Recognition of a mannose-6-phosphate receptor domain by an antibody Fv

The surface that this antibody covers is made mostly of loops, with a few residues from adjoining strands. It belongs to a domain of the cation-independent mannose-6-phosphate receptor, which carries enzymes toward the lysosome.

Target sequence: LLCGVSDGKQRFDLSALARHSELEQNWEAVDGSQREAEKKHFFINICHRVLQTGQARGCPEDAAVCAVDKNGSKNLGRFISSPTREKGNIQLSYSDGDECGGGQKIITNITLMCKPGDLESAPVLTTSRADGCFYEFEWRTAAACVL

Starting Fv: VH: QVQLVQSGAEVKKPGASVKVSCKAFGYTFTDYYLHWVRQAPGQGLEWVGWINPNSGGTNYAQKFKGRVTMTRDTSISTAYMELSRLRSDDTAVYYCARDDFYSYGFFDYWGQGTMVTVSS VL: DIQMTQSPSSVSASVGDRVTIACRASQSISSYLNWYQQRPGKAPQLLIYAASSLQSGVPSRFSGSGSGTDFTLTINSLQPEDFATYYCQQSYRIPYTFGGGTKLEIK

Modelled complex:
Amino acid sequence: LLCGVSDGKQRFDLSALARHSELEQNWEAVDGSQREAEKKHFFINICHRVLQTGQARGCPEDAAVCAVDKNGSKNLGRFISSPTREKGNIQLSYSDGDECGGGQKIITNITLMCKPGDLESAPVLTTSRADGCFYEFEWRTAAACVL
Amino acid sequence: QVQLVQSGAEVKKPGASVKVSCKAFGYTFTDYYLHWVRQAPGQGLEWVGWINPNSGGTNYAQKFKGRVTMTRDTSISTAYMELSRLRSDDTAVYYCARDDFYSYGFFDYWGQGTMVTVSS
Amino acid sequence: DIQMTQSPSSVSASVGDRVTIACRASQSISSYLNWYQQRPGKAPQLLIYAASSLQSGVPSRFSGSGSGTDFTLTINSLQPEDFATYYCQQSYRIPYTFGGGTKLEIK
């Protein structure tokens, strides 16, 4: 598995976004459309499983994205595919998450968009499908810029 | 009123298995994790593992993996811990405890404890 | 695993005294530190969660402080019913681990 992509002319490397040490923190997003008591927290890593600390301590061992709420944690997808180029952006597709009905497993896509000079941004939840089987995040970051 | 009620004391021989139950009252069983914590006579507290009653998902401390199985029956709000291949150093009081997993992982209610004695 | 070290292992004090018990984690655990009281022959009972939050029904003479690696439990104006063993516990990551305990003896 690679933490980058090349289309033959341009190279991209997402490694700066990966979190490997318990001294670091997972990236986070919150579904702000929910009441405070029902809020769902998303813990996200890039090219690596989430760090199992704090509120993410119960996340499944191999989750690259994990959702946590009052009822526990869910695997929203694993890092088992390399990033791809999609319409000028970089897409990271995390698949083979927890079961979500009808024999389906949860998939999460992260679209990373170049924003020169910005490594302090965070992913933003843009889609949460009603059946609970699909999630999308968008992330504007310098890490998504061509090398 | 929240209450966790455990099965009675057990005396076992080395090599046997024991299954301890923990029945929950006064709250929605599937909203909280249940943990098992043991205490050998005169000793401190040792975490064995947890079960998420909603999913049935478990996590065990490394020293118990391969010998412990945690299950639950949601229709009777009861969790179980089974420990196999018992040794004399498994002699302990086994507690179940409730954890509001979303928060800070504290045990706000405990069962009364089940003494398991392993002797020849 | 995160090791939790409590000190002292025992303490003798009089009714009305202030007692402080220390707990140190082998790595930062943020505020994921809880305190329990265990009376002889009984299950532990939660006193403090999240380092400093007092559990409902616990007397205000109990307080907790600290963050990161160093934590304290303080009992102000010790009462006879405070005779017990006290444990700290981290919940920052699994396996959850406990300190070795502090036995409080009241004269």

Numbering is sequential along each chain and follows no antibody scheme. Every structure and change in binding described here is computed, not measured. Each variant is made from, and compared with, the best design so far, called the template.

In the starting model, target R57 forms hydrogen bonds with the backbones of heavy-chain F101 and S103 and light-chain S91, and with the side chain of light-chain Y96. Nearby, light-chain Y32 and Y92 rest against target G54, and heavy-chain W50 against target G58. Heavy-chain Y102 lies along target V68, D69 and K70, while light-chain R93 pairs with target E22.

The first variant combines heavy-chain D100E and F101G with light-chain S30Y. Its predicted affinity falls far below the template's. Neither heavy-chain D100 nor light-chain S30 has a lasting contact to give up, but heavy-chain F101, in CDR-H3, lays its ring against target G58 and G72. Glycine removes that ring and makes the backbone more flexible, which may unsettle the loop. The variant cannot be placed reliably on the target, so its new contacts are unknown.

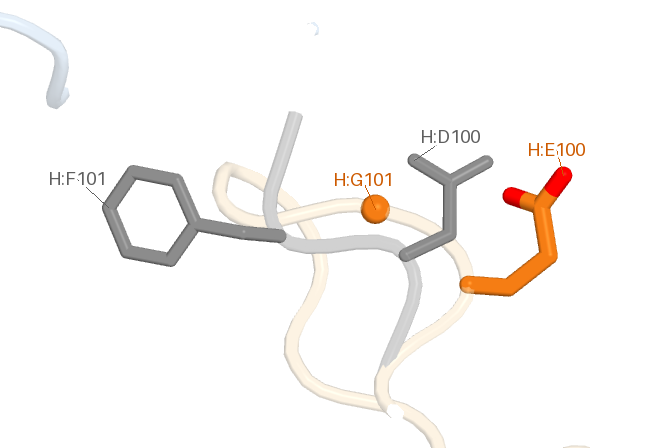
Heavy-chain F101G and D100E, with the old binder laid onto the new pose and no target residue drawn; close-ups show old side chains in gray, new ones in orange and any target residues in blue. The close-ups each come from a single predicted structure, whose polar contacts are dashed; the text counts only contacts that most of the models share.

The next variant joins heavy-chain D100E and F101G to light-chain I94W. In the prediction, it looks like a long step backward. Light-chain I94 only grazes target R57. A tryptophan could in principle stack against an arginine, but no dependable model of the complex emerges to show this.

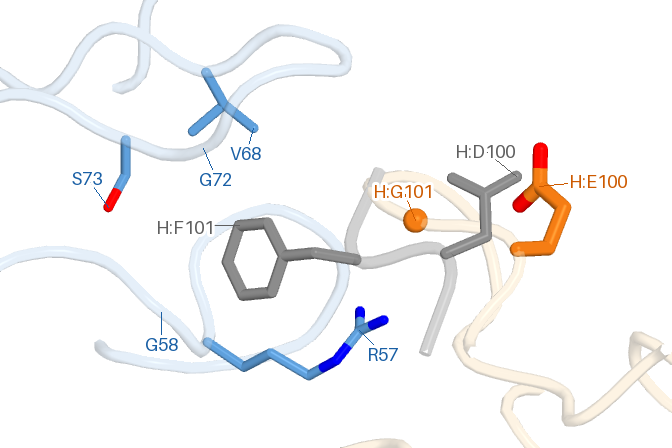
Heavy-chain F101G and D100E, with target R57, G58, V68, G72 and S73.

With heavy-chain D100E and F101G and light-chain I94F in place, the Fv is predicted to bind far more weakly than the template. The smaller ring also leaves the pose uncertain. Three different light-chain edits have now accompanied the same large loss, which suggests that the shared heavy-chain pair is responsible. The starting design remains the template.

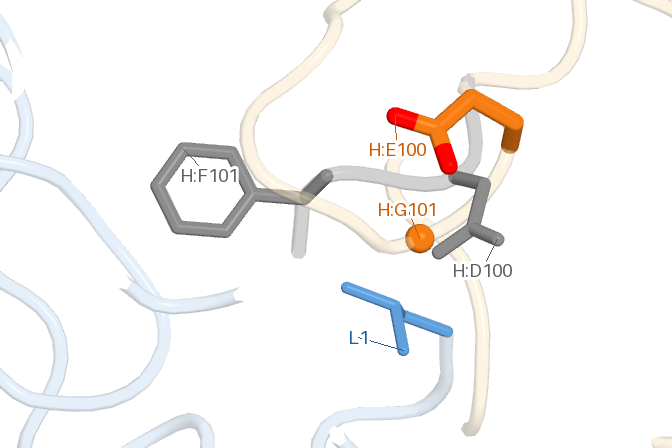
Heavy-chain F101G and D100E, with the old binder laid onto the new pose and target L1 drawn.

If the Fv acquires heavy-chain D99G, D100E, F101D and F106Y, the complex is expected to be much more stable. Heavy-chain D101 keeps the backbone hydrogen bond to target R57 while giving up the ring's packing, and heavy-chain E100 just brushes that arginine. The other two positions have no steady contact before or after. These contacts do not explain so large a gain, though a shift in loop shape or in the placement of negative charge near target R57 might. Evidently heavy-chain D100E is tolerated in this setting, and a ring at heavy-chain 101 is dispensable. All four edits pass into the new template.

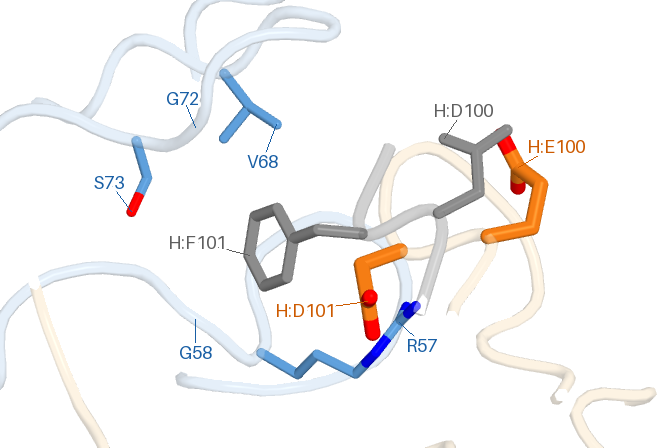
Heavy-chain F101D and D100E, with target R57, G58, V68, G72 and S73.

Heavy-chain D101W together with light-chain S30R is predicted to leave binding about unchanged. The tryptophan trades the backbone bond to target R57 for packing on target V68, D69 and K70, and the new light-chain arginine reaches target Q25. Elsewhere, heavy-chain N54 gains a hydrogen bond to target N71, heavy-chain Y33 leaves target G72, and heavy-chain Y102 rearranges its contacts. Gains and losses may simply cancel, and neither edit is kept.

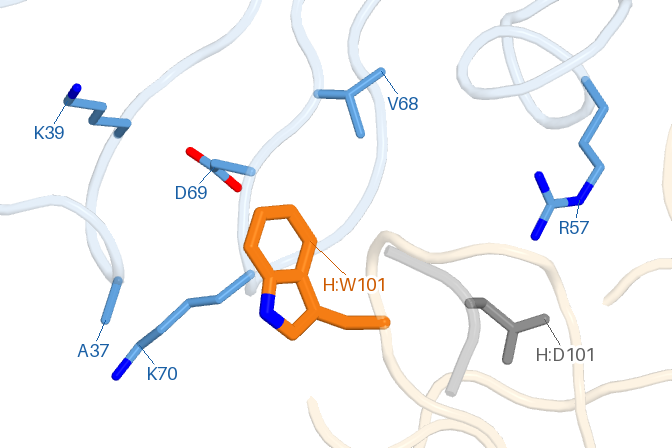
Heavy-chain D101W, with target A37, K39, R57, V68, D69 and K70.

For heavy-chain G99D, D101A and Y106F, computed affinity shows a steep decline. Two edits restore starting residues at positions with no steady target contact, and the third removes a carboxylate from a residue whose backbone bonds to target R57. Alanine could still make a backbone bond, so loop shape or charge may be the cause. Without a trustworthy pose this remains conjecture, and the template stands.

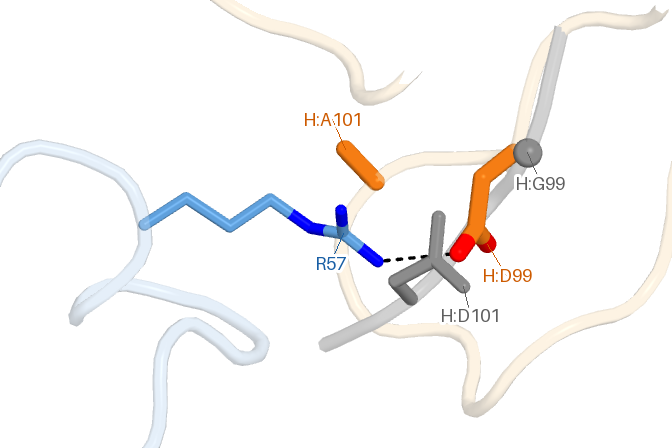
Heavy-chain G99D and D101A, with the old binder laid onto the new pose and target R57 drawn.

The variant carrying heavy-chain G99E and D101W looks like an improvement in predicted binding. Where glycine has no partner, heavy-chain E99 forms a salt bridge with target R57. Heavy-chain W101 again gives up the backbone bond to that arginine and spreads over target H41, V68, D69 and K70. In CDR-H2, heavy-chain N52, N54 and S55 make new hydrogen bonds to the backbone of target K70 and N71, although a few other contacts lapse. Since the same tryptophan brings no net gain alongside light-chain S30R, the glutamate plausibly makes the difference, holding the arginine while the ring packs elsewhere. Neither edit is tested alone, and both enter the template.

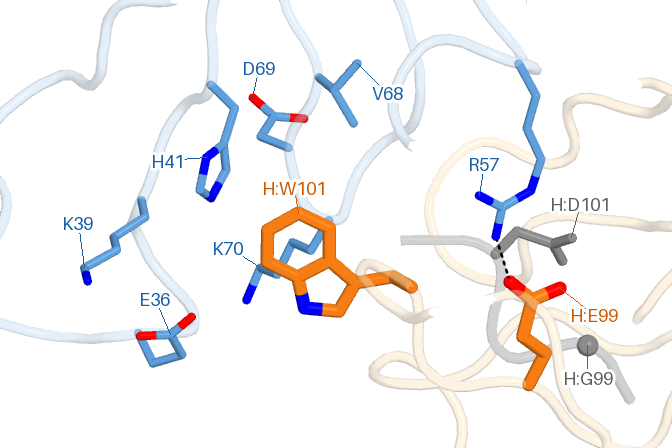
Heavy-chain D101W and G99E, with target E36, K39, H41, R57, V68, D69 and K70.

With light-chain Y92W in place, the Fv appears to match the template in modelled affinity. Either ring covers target T53 and G54, and the backbone-to-backbone bond with target G54 survives. The tyrosine's hydrogen bond to the backbone of target E22 disappears, as does one from light-chain Y32 to the backbone of target Q55, while heavy-chain Y102 gains packing on target F43. The contacts common to both rings seem to be the ones that matter. The template keeps its tyrosine.

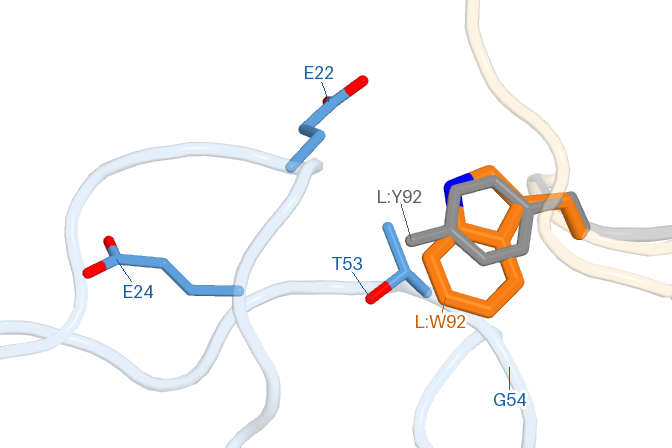
Light-chain Y92W, with target E22, E24, T53 and G54.

If the Fv takes on heavy-chain N59R, the complex is expected to be about as stable as before. The asparagine has no steady contact, whereas the longer arginine lies against target G58 and hydrogen-bonds to the backbone of target G58 and C59. These bonds may only repay the cost of ordering and desolvating a flexible, charged side chain. The template is unchanged.

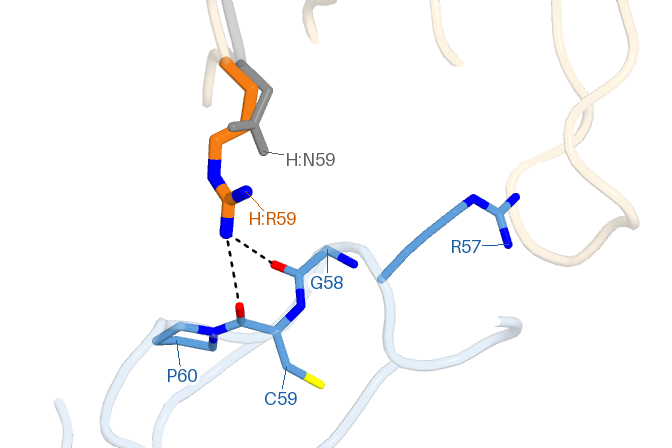
Heavy-chain N59R, with target R57, G58, C59 and P60.

Heavy-chain N54G and S103H with light-chain S91E are predicted to weaken binding greatly. In the template, heavy-chain N54 bonds to the backbone of target K70 and touches target N71. Both serines bond through their backbones to target R57, and the heavy-chain one also to target Q55. Glycine would forfeit the asparagine's contacts, and larger replacements for the serines could crowd the arginine, but the new pose is too uncertain to tell. None of the edits is kept.

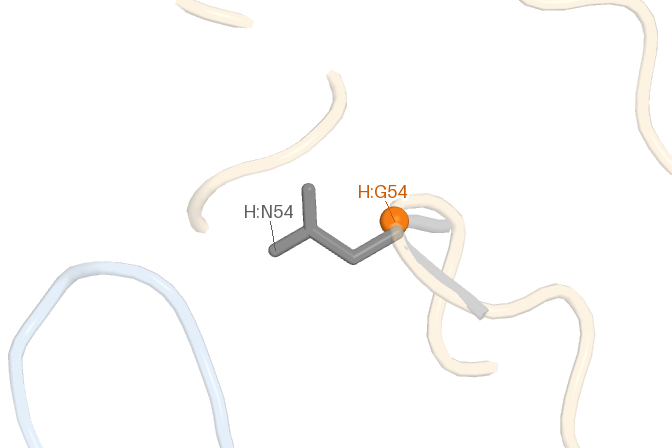
Heavy-chain N54G, with the old binder laid onto the new pose and no target residue drawn.

For heavy-chain E99D, W101Y and Y106F, predicted affinity drops sharply. Each edit is chemically conservative, yet together they yield no reliable complex. Aspartate is one methylene shorter than glutamate and may fail to reach target R57, consistent with its lack of steady contact in the starting design. Tyrosine offers less surface than tryptophan to the patch around target H41 and V68, and the lost hydroxyl at heavy-chain 106 could matter within the antibody. These effects cannot be separated, and the template stays.

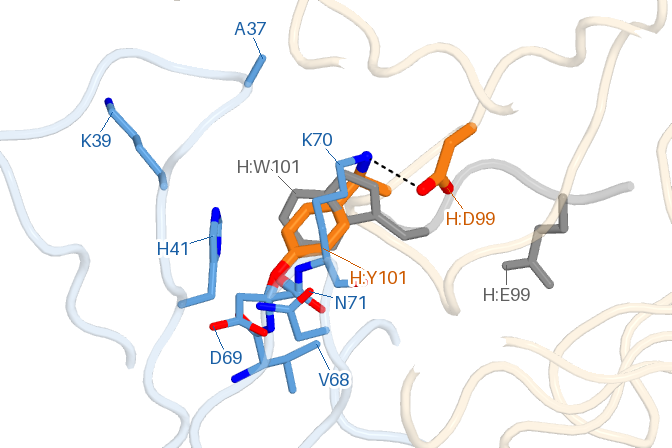
Heavy-chain W101Y and E99D, with target A37, K39, H41, V68, D69, K70 and N71.

The variant pairing heavy-chain N59R with light-chain S28Y looks like a step forward in computed binding. The arginine repeats its contacts with target G58 and C59. Light-chain S28 scarcely reaches target L23, but the tyrosine settles against it, while light-chain Q27 loses its hydrogen bond to target E22. Because the arginine alone is neutral on the same template, the gain probably comes from the ring covering the leucine. Whether it also needs the arginine is untested, and both edits are carried forward.

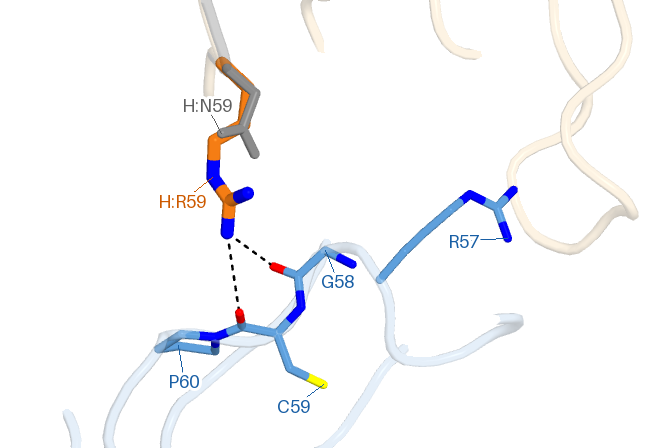
Heavy-chain N59R, with target R57, G58, C59 and P60.

With heavy-chain Y33Q and N54T and light-chain Y92H in place, the Fv is predicted to bind about as well as the template. The glutamine loses only a glancing contact with target G72, and the threonine gives up a hydrogen bond to target K70 and most of the packing there. Light-chain H92 keeps the packing on target T53 and the backbone bond to target G54, and replaces packing on that glycine with a hydrogen bond. Light-chain R93 loses its salt bridge to target E22, but new packing on target V68 and Q55 may compensate. The edits are not adopted.

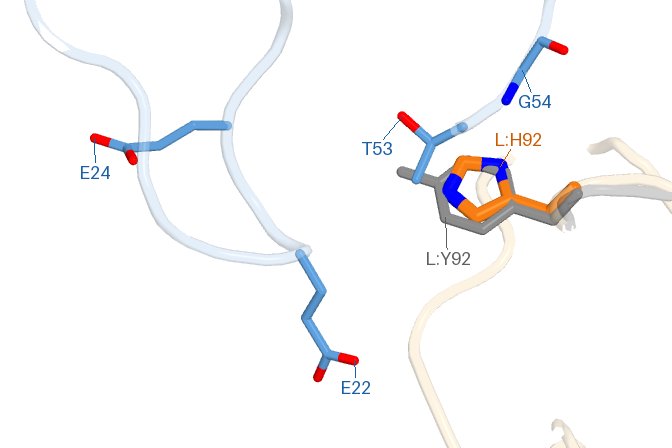
Light-chain Y92H, with target E22, E24, T53 and G54.

Heavy-chain Y102H and Y104S with light-chain Y96W are computed to weaken binding severely. In the template, heavy-chain Y102 bonds to target H41 and lies against it and target Q55, heavy-chain Y104 skims target Q55 and R57, and light-chain Y96 both covers and hydrogen-bonds to target R57. Replacing all three tyrosines probably disrupts the fit around these residues, although no credible pose shows how. The template is retained.

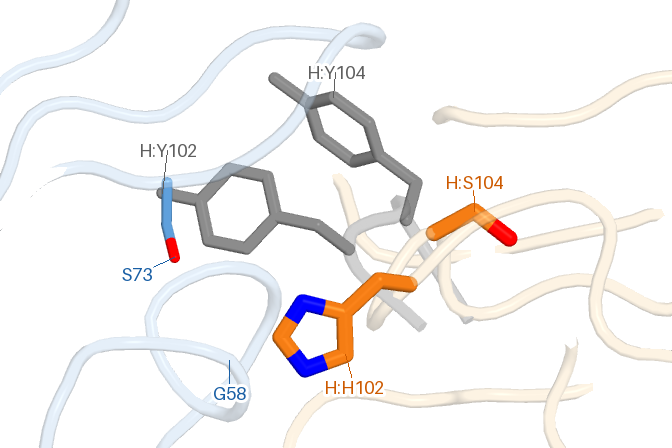
Heavy-chain Y102H and Y104S, with the old binder laid onto the new pose and target G58 and S73 drawn.

The best design overall thus differs from the start by heavy-chain N59R, D99E, D100E, F101W and F106Y and light-chain S28Y. It is predicted to bind far better than the starting Fv, and its interface is modelled with confidence.

Final Fv: VH: QVQLVQSGAEVKKPGASVKVSCKAFGYTFTDYYLHWVRQAPGQGLEWVGWINPNSGGTRYAQKFKGRVTMTRDTSISTAYMELSRLRSDDTAVYYCAREEWYSYGYFDYWGQGTMVTVSS VL: DIQMTQSPSSVSASVGDRVTIACRASQYISSYLNWYQQRPGKAPQLLIYAASSLQSGVPSRFSGSGSGTDFTLTINSLQPEDFATYYCQQSYRIPYTFGGGTKLEIK

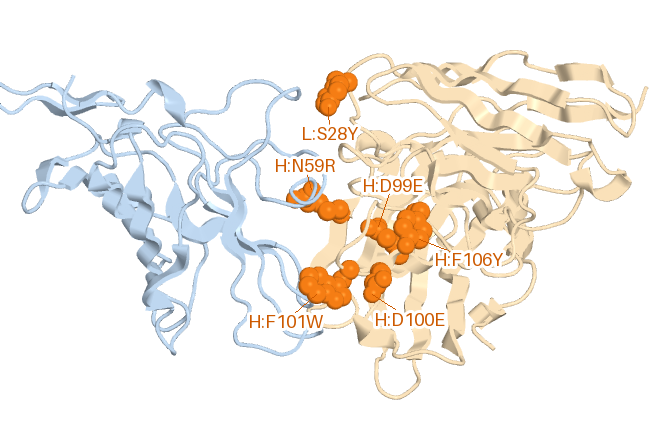
The whole final complex, with the target in pale blue, the binder in pale orange and the side chains that differ from the start as orange spheres.

The predictions favor a binder that surrounds target R57, with a glutamate at heavy-chain 99 long enough to pair with it, a tyrosine at light-chain 96, and serines at heavy-chain 103 and light-chain 91 that offer their backbones. Around this center they favor rings: heavy-chain W101, in company with that glutamate, on the patch of target H41 and V68 to K70; heavy-chain Y102 against target H41 and Q55; and light-chain Y28 over target L23. Polar heavy-chain CDR-H2 residues add bonds to the target backbone, with some latitude at 54 and 59, and light-chain 92 accepts tyrosine, tryptophan or histidine.

The changes to avoid are known only in combination. The predictions disfavor glycine, alanine or tyrosine at heavy-chain 101 when heavy-chain D99 and F106 are present, as well as sets of edits that enlarge the serines or replace the tyrosines around target R57.